The starting design is a 74-residue minibinder that lays three helices and a connecting loop against a putative AsnC-family transcriptional regulator from Thermoproteota. Nothing here is measured: the structures are predicted, and each change is judged by a computed score for the interface.

Target sequence: MVDEVDLRIIDKLLRNARSTYSEIAREIGLSDVAVMKRVRKLEQEGVIKKYTAIVDPWKLGYGKVSITGVNVQPDKLFNVIEELKKRDYVKHLVVTSGDHNVIALILARSSEEMIRIHDEISRLDGVVKVYPAIVSDIIKDEMRI

Starting design: QSKSFDEFLARFRESRRSGRMDKFLSREFLERFARNYRDRIEYLRSLGDPNNDENIRYKELLIRYAEELLEELQ

Predicted starting complex, target first:
Amino acid sequence: MVDEVDLRIIDKLLRNARSTYSEIAREIGLSDVAVMKRVRKLEQEGVIKKYTAIVDPWKLGYGKVSITGVNVQPDKLFNVIEELKKRDYVKHLVVTSGDHNVIALILARSSEEMIRIHDEISRLDGVVKVYPAIVSDIIKDEMRI
Amino acid sequence: QSKSFDEFLARFRESRRSGRMDKFLSREFLERFARNYRDRIEYLRSLGDPNNDENIRYKELLIRYAEELLEELQ
């Protein structure tokens, strides 16, 4: 499905999503049209899901960042996942097989707001325990292949 | 003791009929979820620690719930 030329295009976009088809074409030795066709196919097939920016949450005024684990009663897990998806303060949410059923990236403007958020999550029906983990720094947040 | 899950399952069936199926609960997700929990159970059993027995039973329940949702996607 994805060939070596596709992987090179994806690598360029992962390094700089603002790269133009012309810039990518020049770097990998293809025509602009060939790059465009490959990128459109990768988008249609869902290999490329979204274009976005990586931002510094503290510079946006989020004074507290947490990677929060949440453990849930088994029969309520999918309900709790649905509820967490609705919360604006949950910016990233994953389901895992490890020590926590779900892990959420939470942004808050203050320590007080973060405490309120964790209390709110702990009160969701089916939540057994909340495991806050306040982030001191994001050391690496780039996807590379 | 799965009344709460039966209620979720009923909502899941309704979402499918209405065409509003949540992308989160795809066949691909549920298969990966169940596989990852099976792999974790194999690891926990390999440790030979009976303190893990309750955690293993908990994970077995999650696999069964995922399998019930997968049956609905058939």

The site spans target residues V72 to N101, and every lower number below belongs to the binder. Binder F8, F24, L25, F33 and L69 gather around F78 on a target helix. Binder helix 2 lies along target V95 to D99, while helix 3 covers the target loop around P74. Each mutant is made from the parent, meaning the best design so far.

The first mutant combines F24→V, Y37→F and Y58→L. In the binder's loop, F24 rests on target F78 and I81, while the tyrosines hydrogen-bond to N101 and the target backbone. The mutant is predicted to bind about as well as the parent, which stays. V24 meets K85, F37 keeps T96 and S97, and L58 touches only P74. The tyrosines' hydrogen bonds are gone, suggesting that they are dispensable.

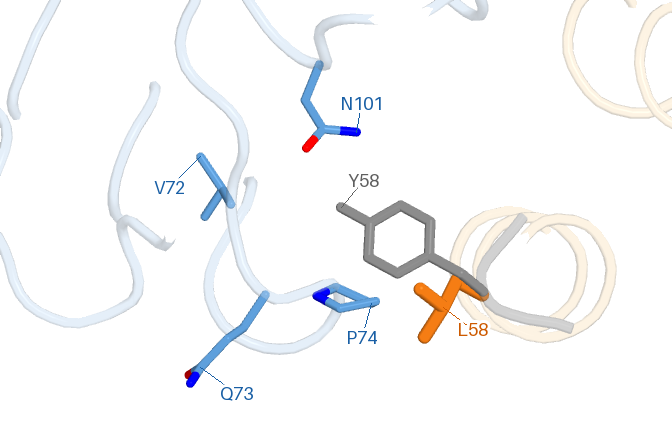
Y58→L beside target V72, Q73, P74 and N101, with the old side chain gray, the new one orange and target residues blue. Each close-up shows one of several predicted models, with close polar atoms joined by dashes; the text counts only contacts that most of the models share.

Next come F5→I, L25→R and K59→N. F5 grazes target D75 and F78, L25 leans on F78, and K59 hydrogen-bonds to the G98 backbone. The combination is computed to be strongly unfavorable and is dropped. No reliable pose emerges. A charge beside the F78 ring is a plausible cause, though the other changes may contribute.

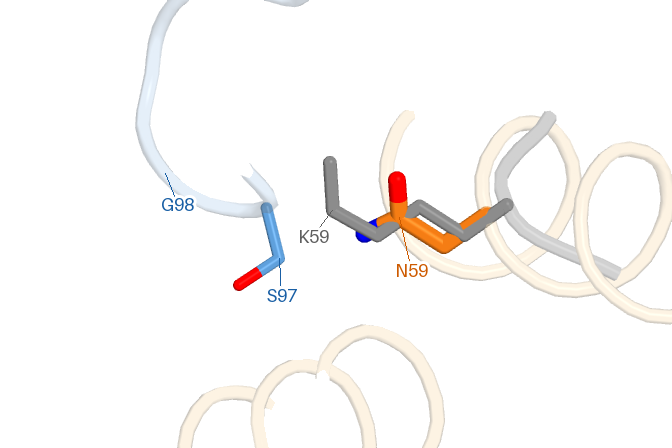
K59→N near target S97 and G98.

F8→Y and D22→W alter a helix 1 ring lying against target F78, N79 and E82, and a loop residue salt-bridged to K85. By the score this is a tie, and the parent stands. Y8 keeps the ring's contacts, and both new residues hydrogen-bond to E82. These gains may be offset by losing the salt bridge and F24's contact with F78.

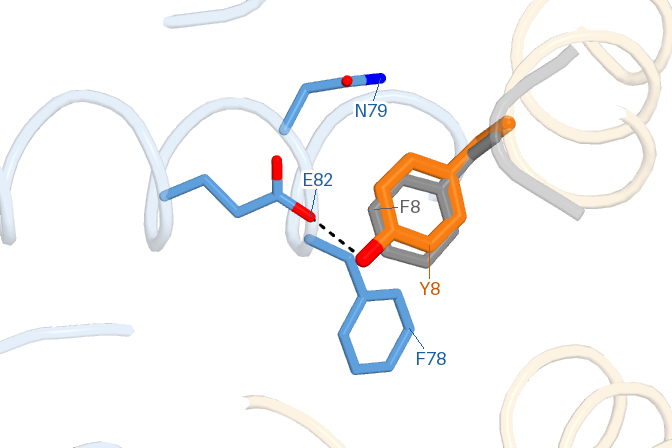
F8→Y with target F78, N79 and E82.

F8→L changes the same ring, together with Y65→N in helix 3, where the tyrosine covers target P74 and D75. The pair is predicted to diminish binding and is not kept. The binder's placement is uncertain, but trading two rings for smaller side chains probably removes useful packing.

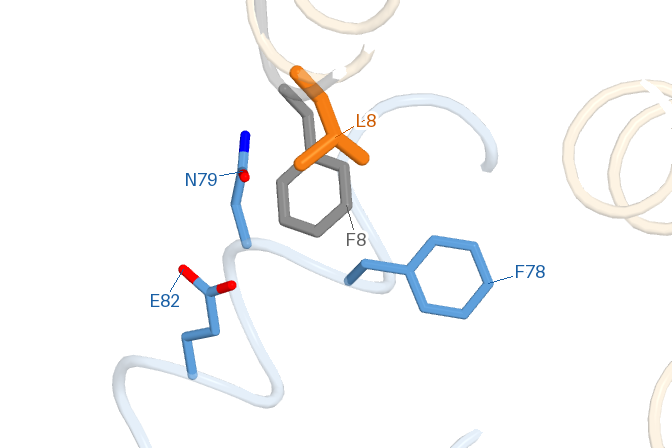
F8→L with target F78, N79 and E82.

F8→H, F24→R and L25→I replace three binder residues that all touch target F78. This mutant is far inferior by the score and is set aside. Its contacts cannot be read reliably. Polar histidine and charged arginine likely make a poorer enclosure for a hydrophobic ring.

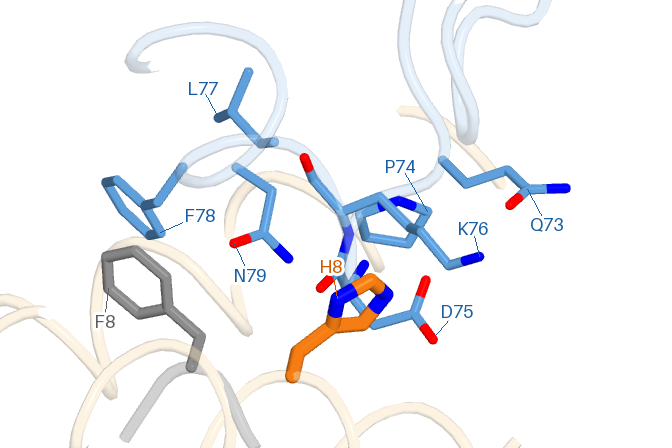
F8→H, overlaid on the parent's pose, beside target Q73 through N79.

Y37→L is paired with L62→K. In helix 2, Y37 reaches target T96, S97 and N101, and in helix 3, L62 sits against P74 and L77. The mutant is predicted to bind worse, so the parent remains. There is no dependable pose, though lysine would be expected to pay for shedding water against these nonpolar neighbors, and the lost ring at 37 may matter too.

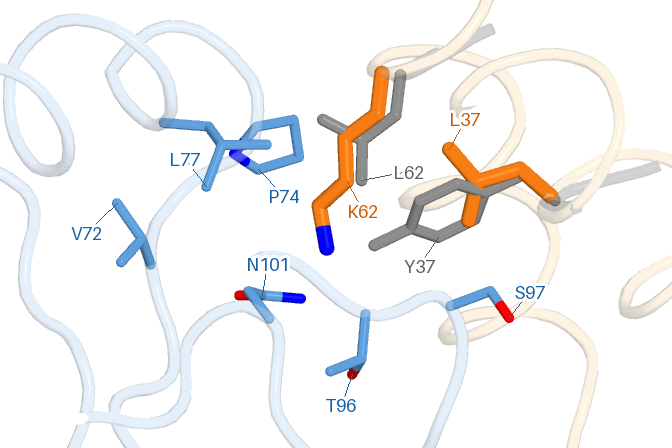
L62→K and Y37→L among target P74, L77, T96, S97 and N101.

S4→A and Y37→F each remove a hydroxyl, one from a residue touching target D75 and K76, the other from the hydrogen-bond partner of T96 and N101. The computed effect is neutral, and neither is adopted here. A4 retains K76 and F37 retains S97, while binder F29 leaves V95. Again the Y37 hydroxyl looks optional.

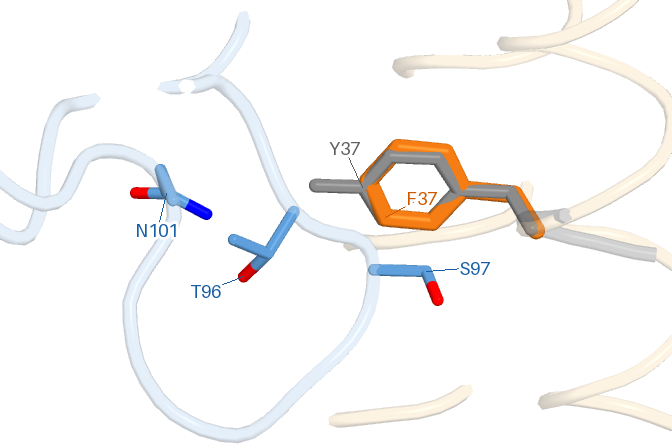
Y37→F beside target T96, S97 and N101.

Another mutant joins F8→K, N36→H and Y65→M. F8 adjoins target F78, N36 in helix 2 only brushes S97, and Y65 lies over P74 and D75. These changes are computed to be unfavorable and are discarded. No trustworthy contacts are available, but the loss of both rings is once more the likely cost.

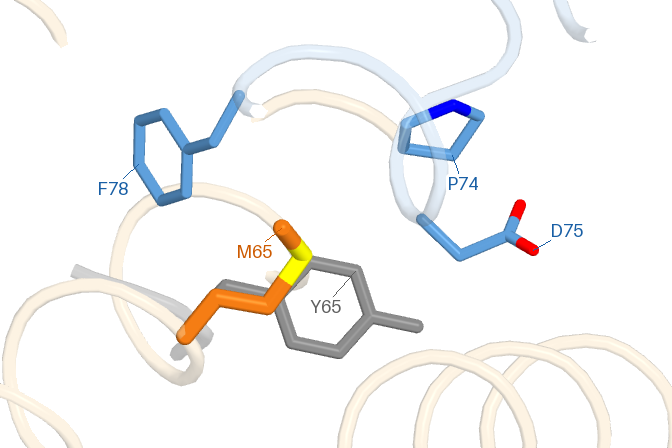
Y65→M near target P74, D75 and F78.

L25→W enlarges a loop residue that touches only target F78, while Y58→D shortens a helix 3 residue spanning V72, Q73, P74 and N101. Together they are predicted to boost binding, and the mutant becomes the parent. W25 spreads over F78, I81 and E82 and hydrogen-bonds to E82, whereas D58 keeps only P74. Binder F5 and Y65 close in on F78 as F24 leaves it, and K59 loses its bond to G98. The broad indole seems the likelier source of the gain, although neither change is tested alone.

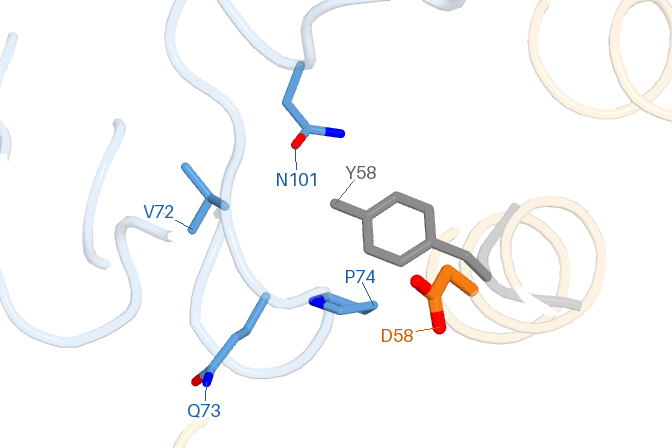
Y58→D beside target V72, Q73, P74 and N101.

On this parent, F8→M, L62→Y and Y65→M are tried together. F8 and Y65 both contact target F78, and L62 fits against P74 and L77. The mutant is predicted to bind far worse and goes no further. With no settled pose, one can only infer that flexible methionines replace the rings poorly, or that tyrosine crowds position 62.

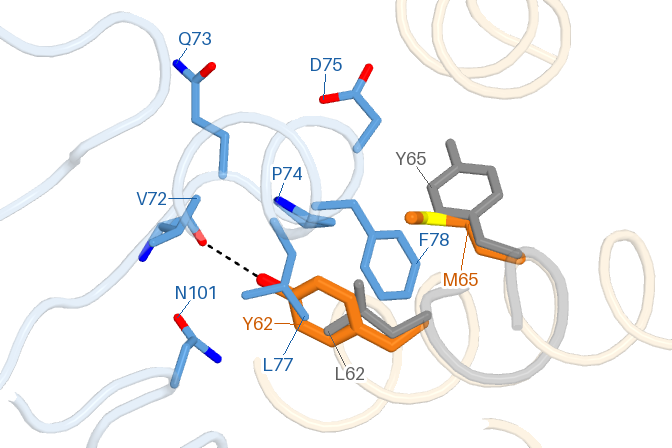
L62→Y and Y65→M among target P74, D75, L77 and F78.

F5→V, F8→N and N36→M follow. F5 now touches target F78 and shares a backbone hydrogen bond with D75, F8 spans F78, N79 and E82, and N36 skims S97. The set is predicted to diminish binding sharply and is rejected. The binder cannot be placed with confidence, perhaps because helix 1 has lost both rings facing F78.

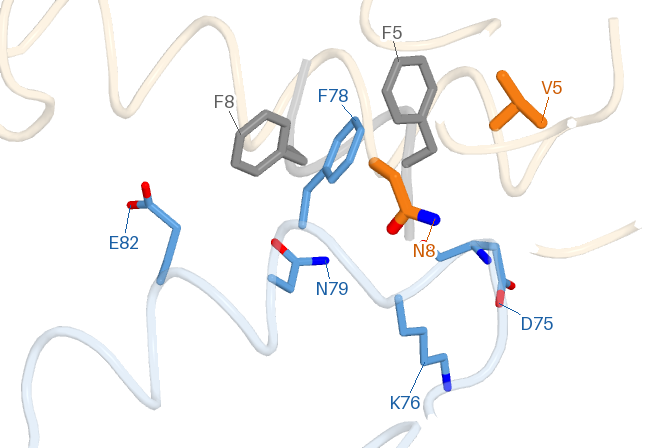
F8→N and F5→V, overlaid on the parent's pose, with target D75, F78, N79 and E82.

N36→L and K59→Y act on residues that scarcely reach the target, near S97 and G98. The mutant is level with the parent by the score and does not replace it. L36 gains V95, T96 and S97, but binder Y37 stops packing against the latter two, and Y59 stays marginal. One patch of contact may simply be exchanged for another.

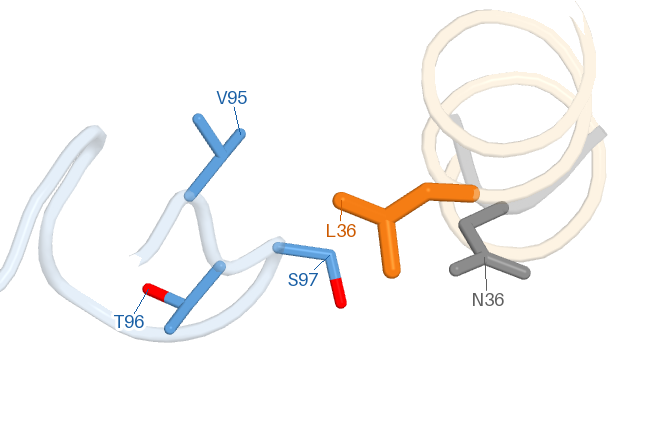
N36→L along target V95, T96 and S97.

N36→S shortens the same residue near target S97, and L62→M replaces the leucine against P74 and L77. This pair is computed to be favorable, and both pass into the new parent. S36 hydrogen-bonds to S97, and binder K59 finds the S97 backbone. M62 keeps the leucine's partners, while Y65 loses F78. The new hydrogen bonds or a more adaptable fit at 62 could account for the gain.

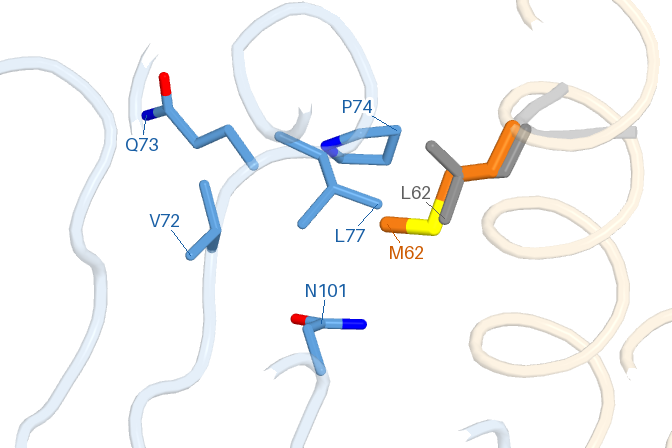
L62→M among target V72, Q73, P74, L77 and N101.

W25→A and M62→E change the indole over target F78, I81 and E82 and the methionine beside P74 and L77. The result is inferior by the score, so W25 and M62 stay. A25 makes no lasting contact, although binder F29 picks up F78, and E62 still meets P74 and L77. Lost packing and a carboxylate in nonpolar surroundings are both plausible costs.

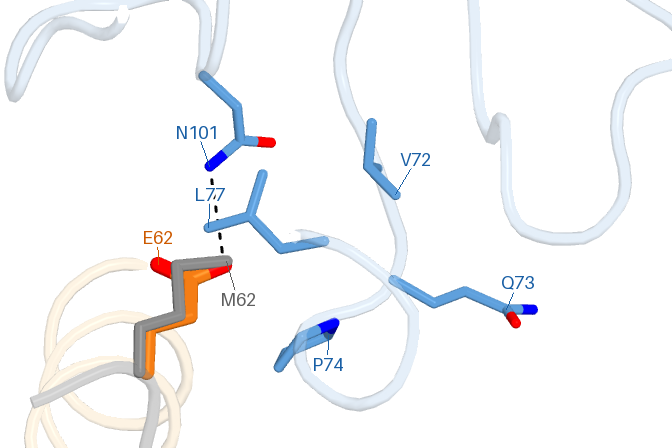
M62→E among target V72, Q73, P74, L77 and N101.

S4→A returns, now with R27→E and L30→F. S4 touches target K76, and neither helix 2 residue steadily contacts the target. The mutant is predicted to bind better and becomes the parent. F30 reaches F78, as does binder F29, while F5 withdraws from it. M62 adds N101, and K59 regains the G98 backbone. Since A4 merely keeps K76 and E27 stays out of contact, the new ring is the likeliest contributor, though it is not isolated.

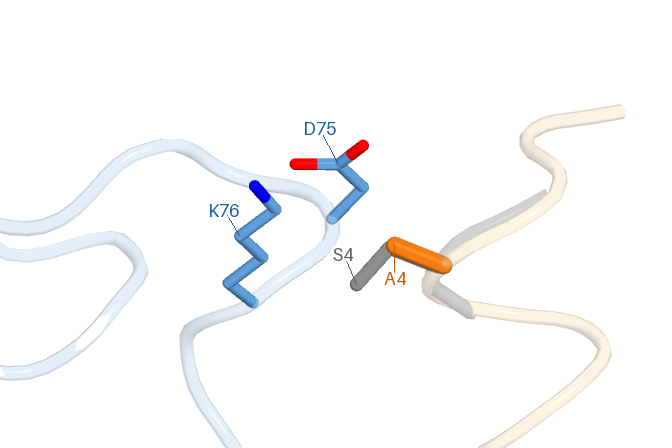
S4→A beside target D75 and K76.

W25→L, Y65→N and L69→D alter the loop tryptophan over target F78, I81 and E82, the tyrosine over P74 and D75, and a helix 3 leucine against F78. They are computed to be highly unfavorable, and the parent is retained. No clear pose results. The likely explanation is thinner hydrophobic cover with a new charge beside F78.

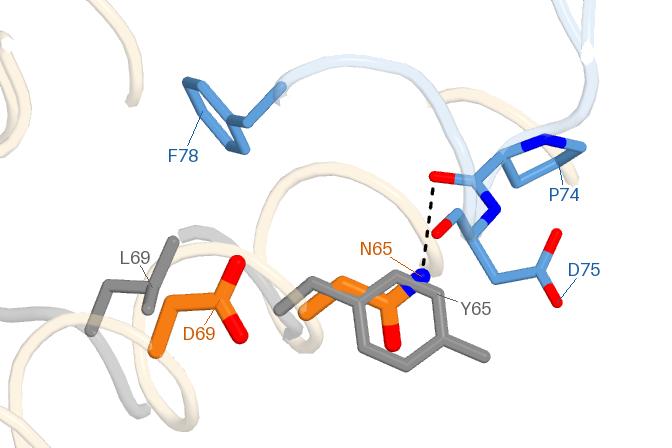
Y65→N and L69→D near target P74, D75 and F78.

The best design overall carries S4→A, L25→W, R27→E, L30→F, N36→S, Y58→D and L62→M. It is predicted to bind far better than the start, with a confidently modelled interface.

Final design: QSKAFDEFLARFRESRRSGRMDKFWSEEFFERFARSYRDRIEYLRSLGDPNNDENIRDKELMIRYAEELLEELQ

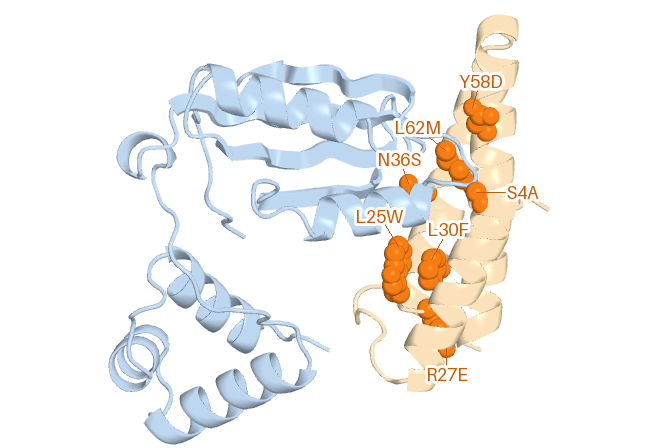
The final complex, with the target pale blue, the binder pale orange and side chains that differ from the start as orange spheres.

Above all, the predictions favor a hydrophobic enclosure for target F78, built from binder F8, W25, F29, F30, F33 and L69. Position 8 appears to need phenylalanine or tyrosine, and position 25 does best with tryptophan, which also reaches target I81 and E82. Around target P74 and L77, the better designs have methionine or leucine at 62 and keep Y65. Along target T96 to D99, they offer polar partners in S36, R40 and K59, with either tyrosine or phenylalanine tolerated at 37. Position 58 accepts smaller side chains, and position 4 accepts alanine.

Because the changes always come in groups, these preferences are inferences. The predictions argue against shrinking the rings at 8 and 65, putting a charge or a bulky ring at 62, and placing charged side chains against target F78.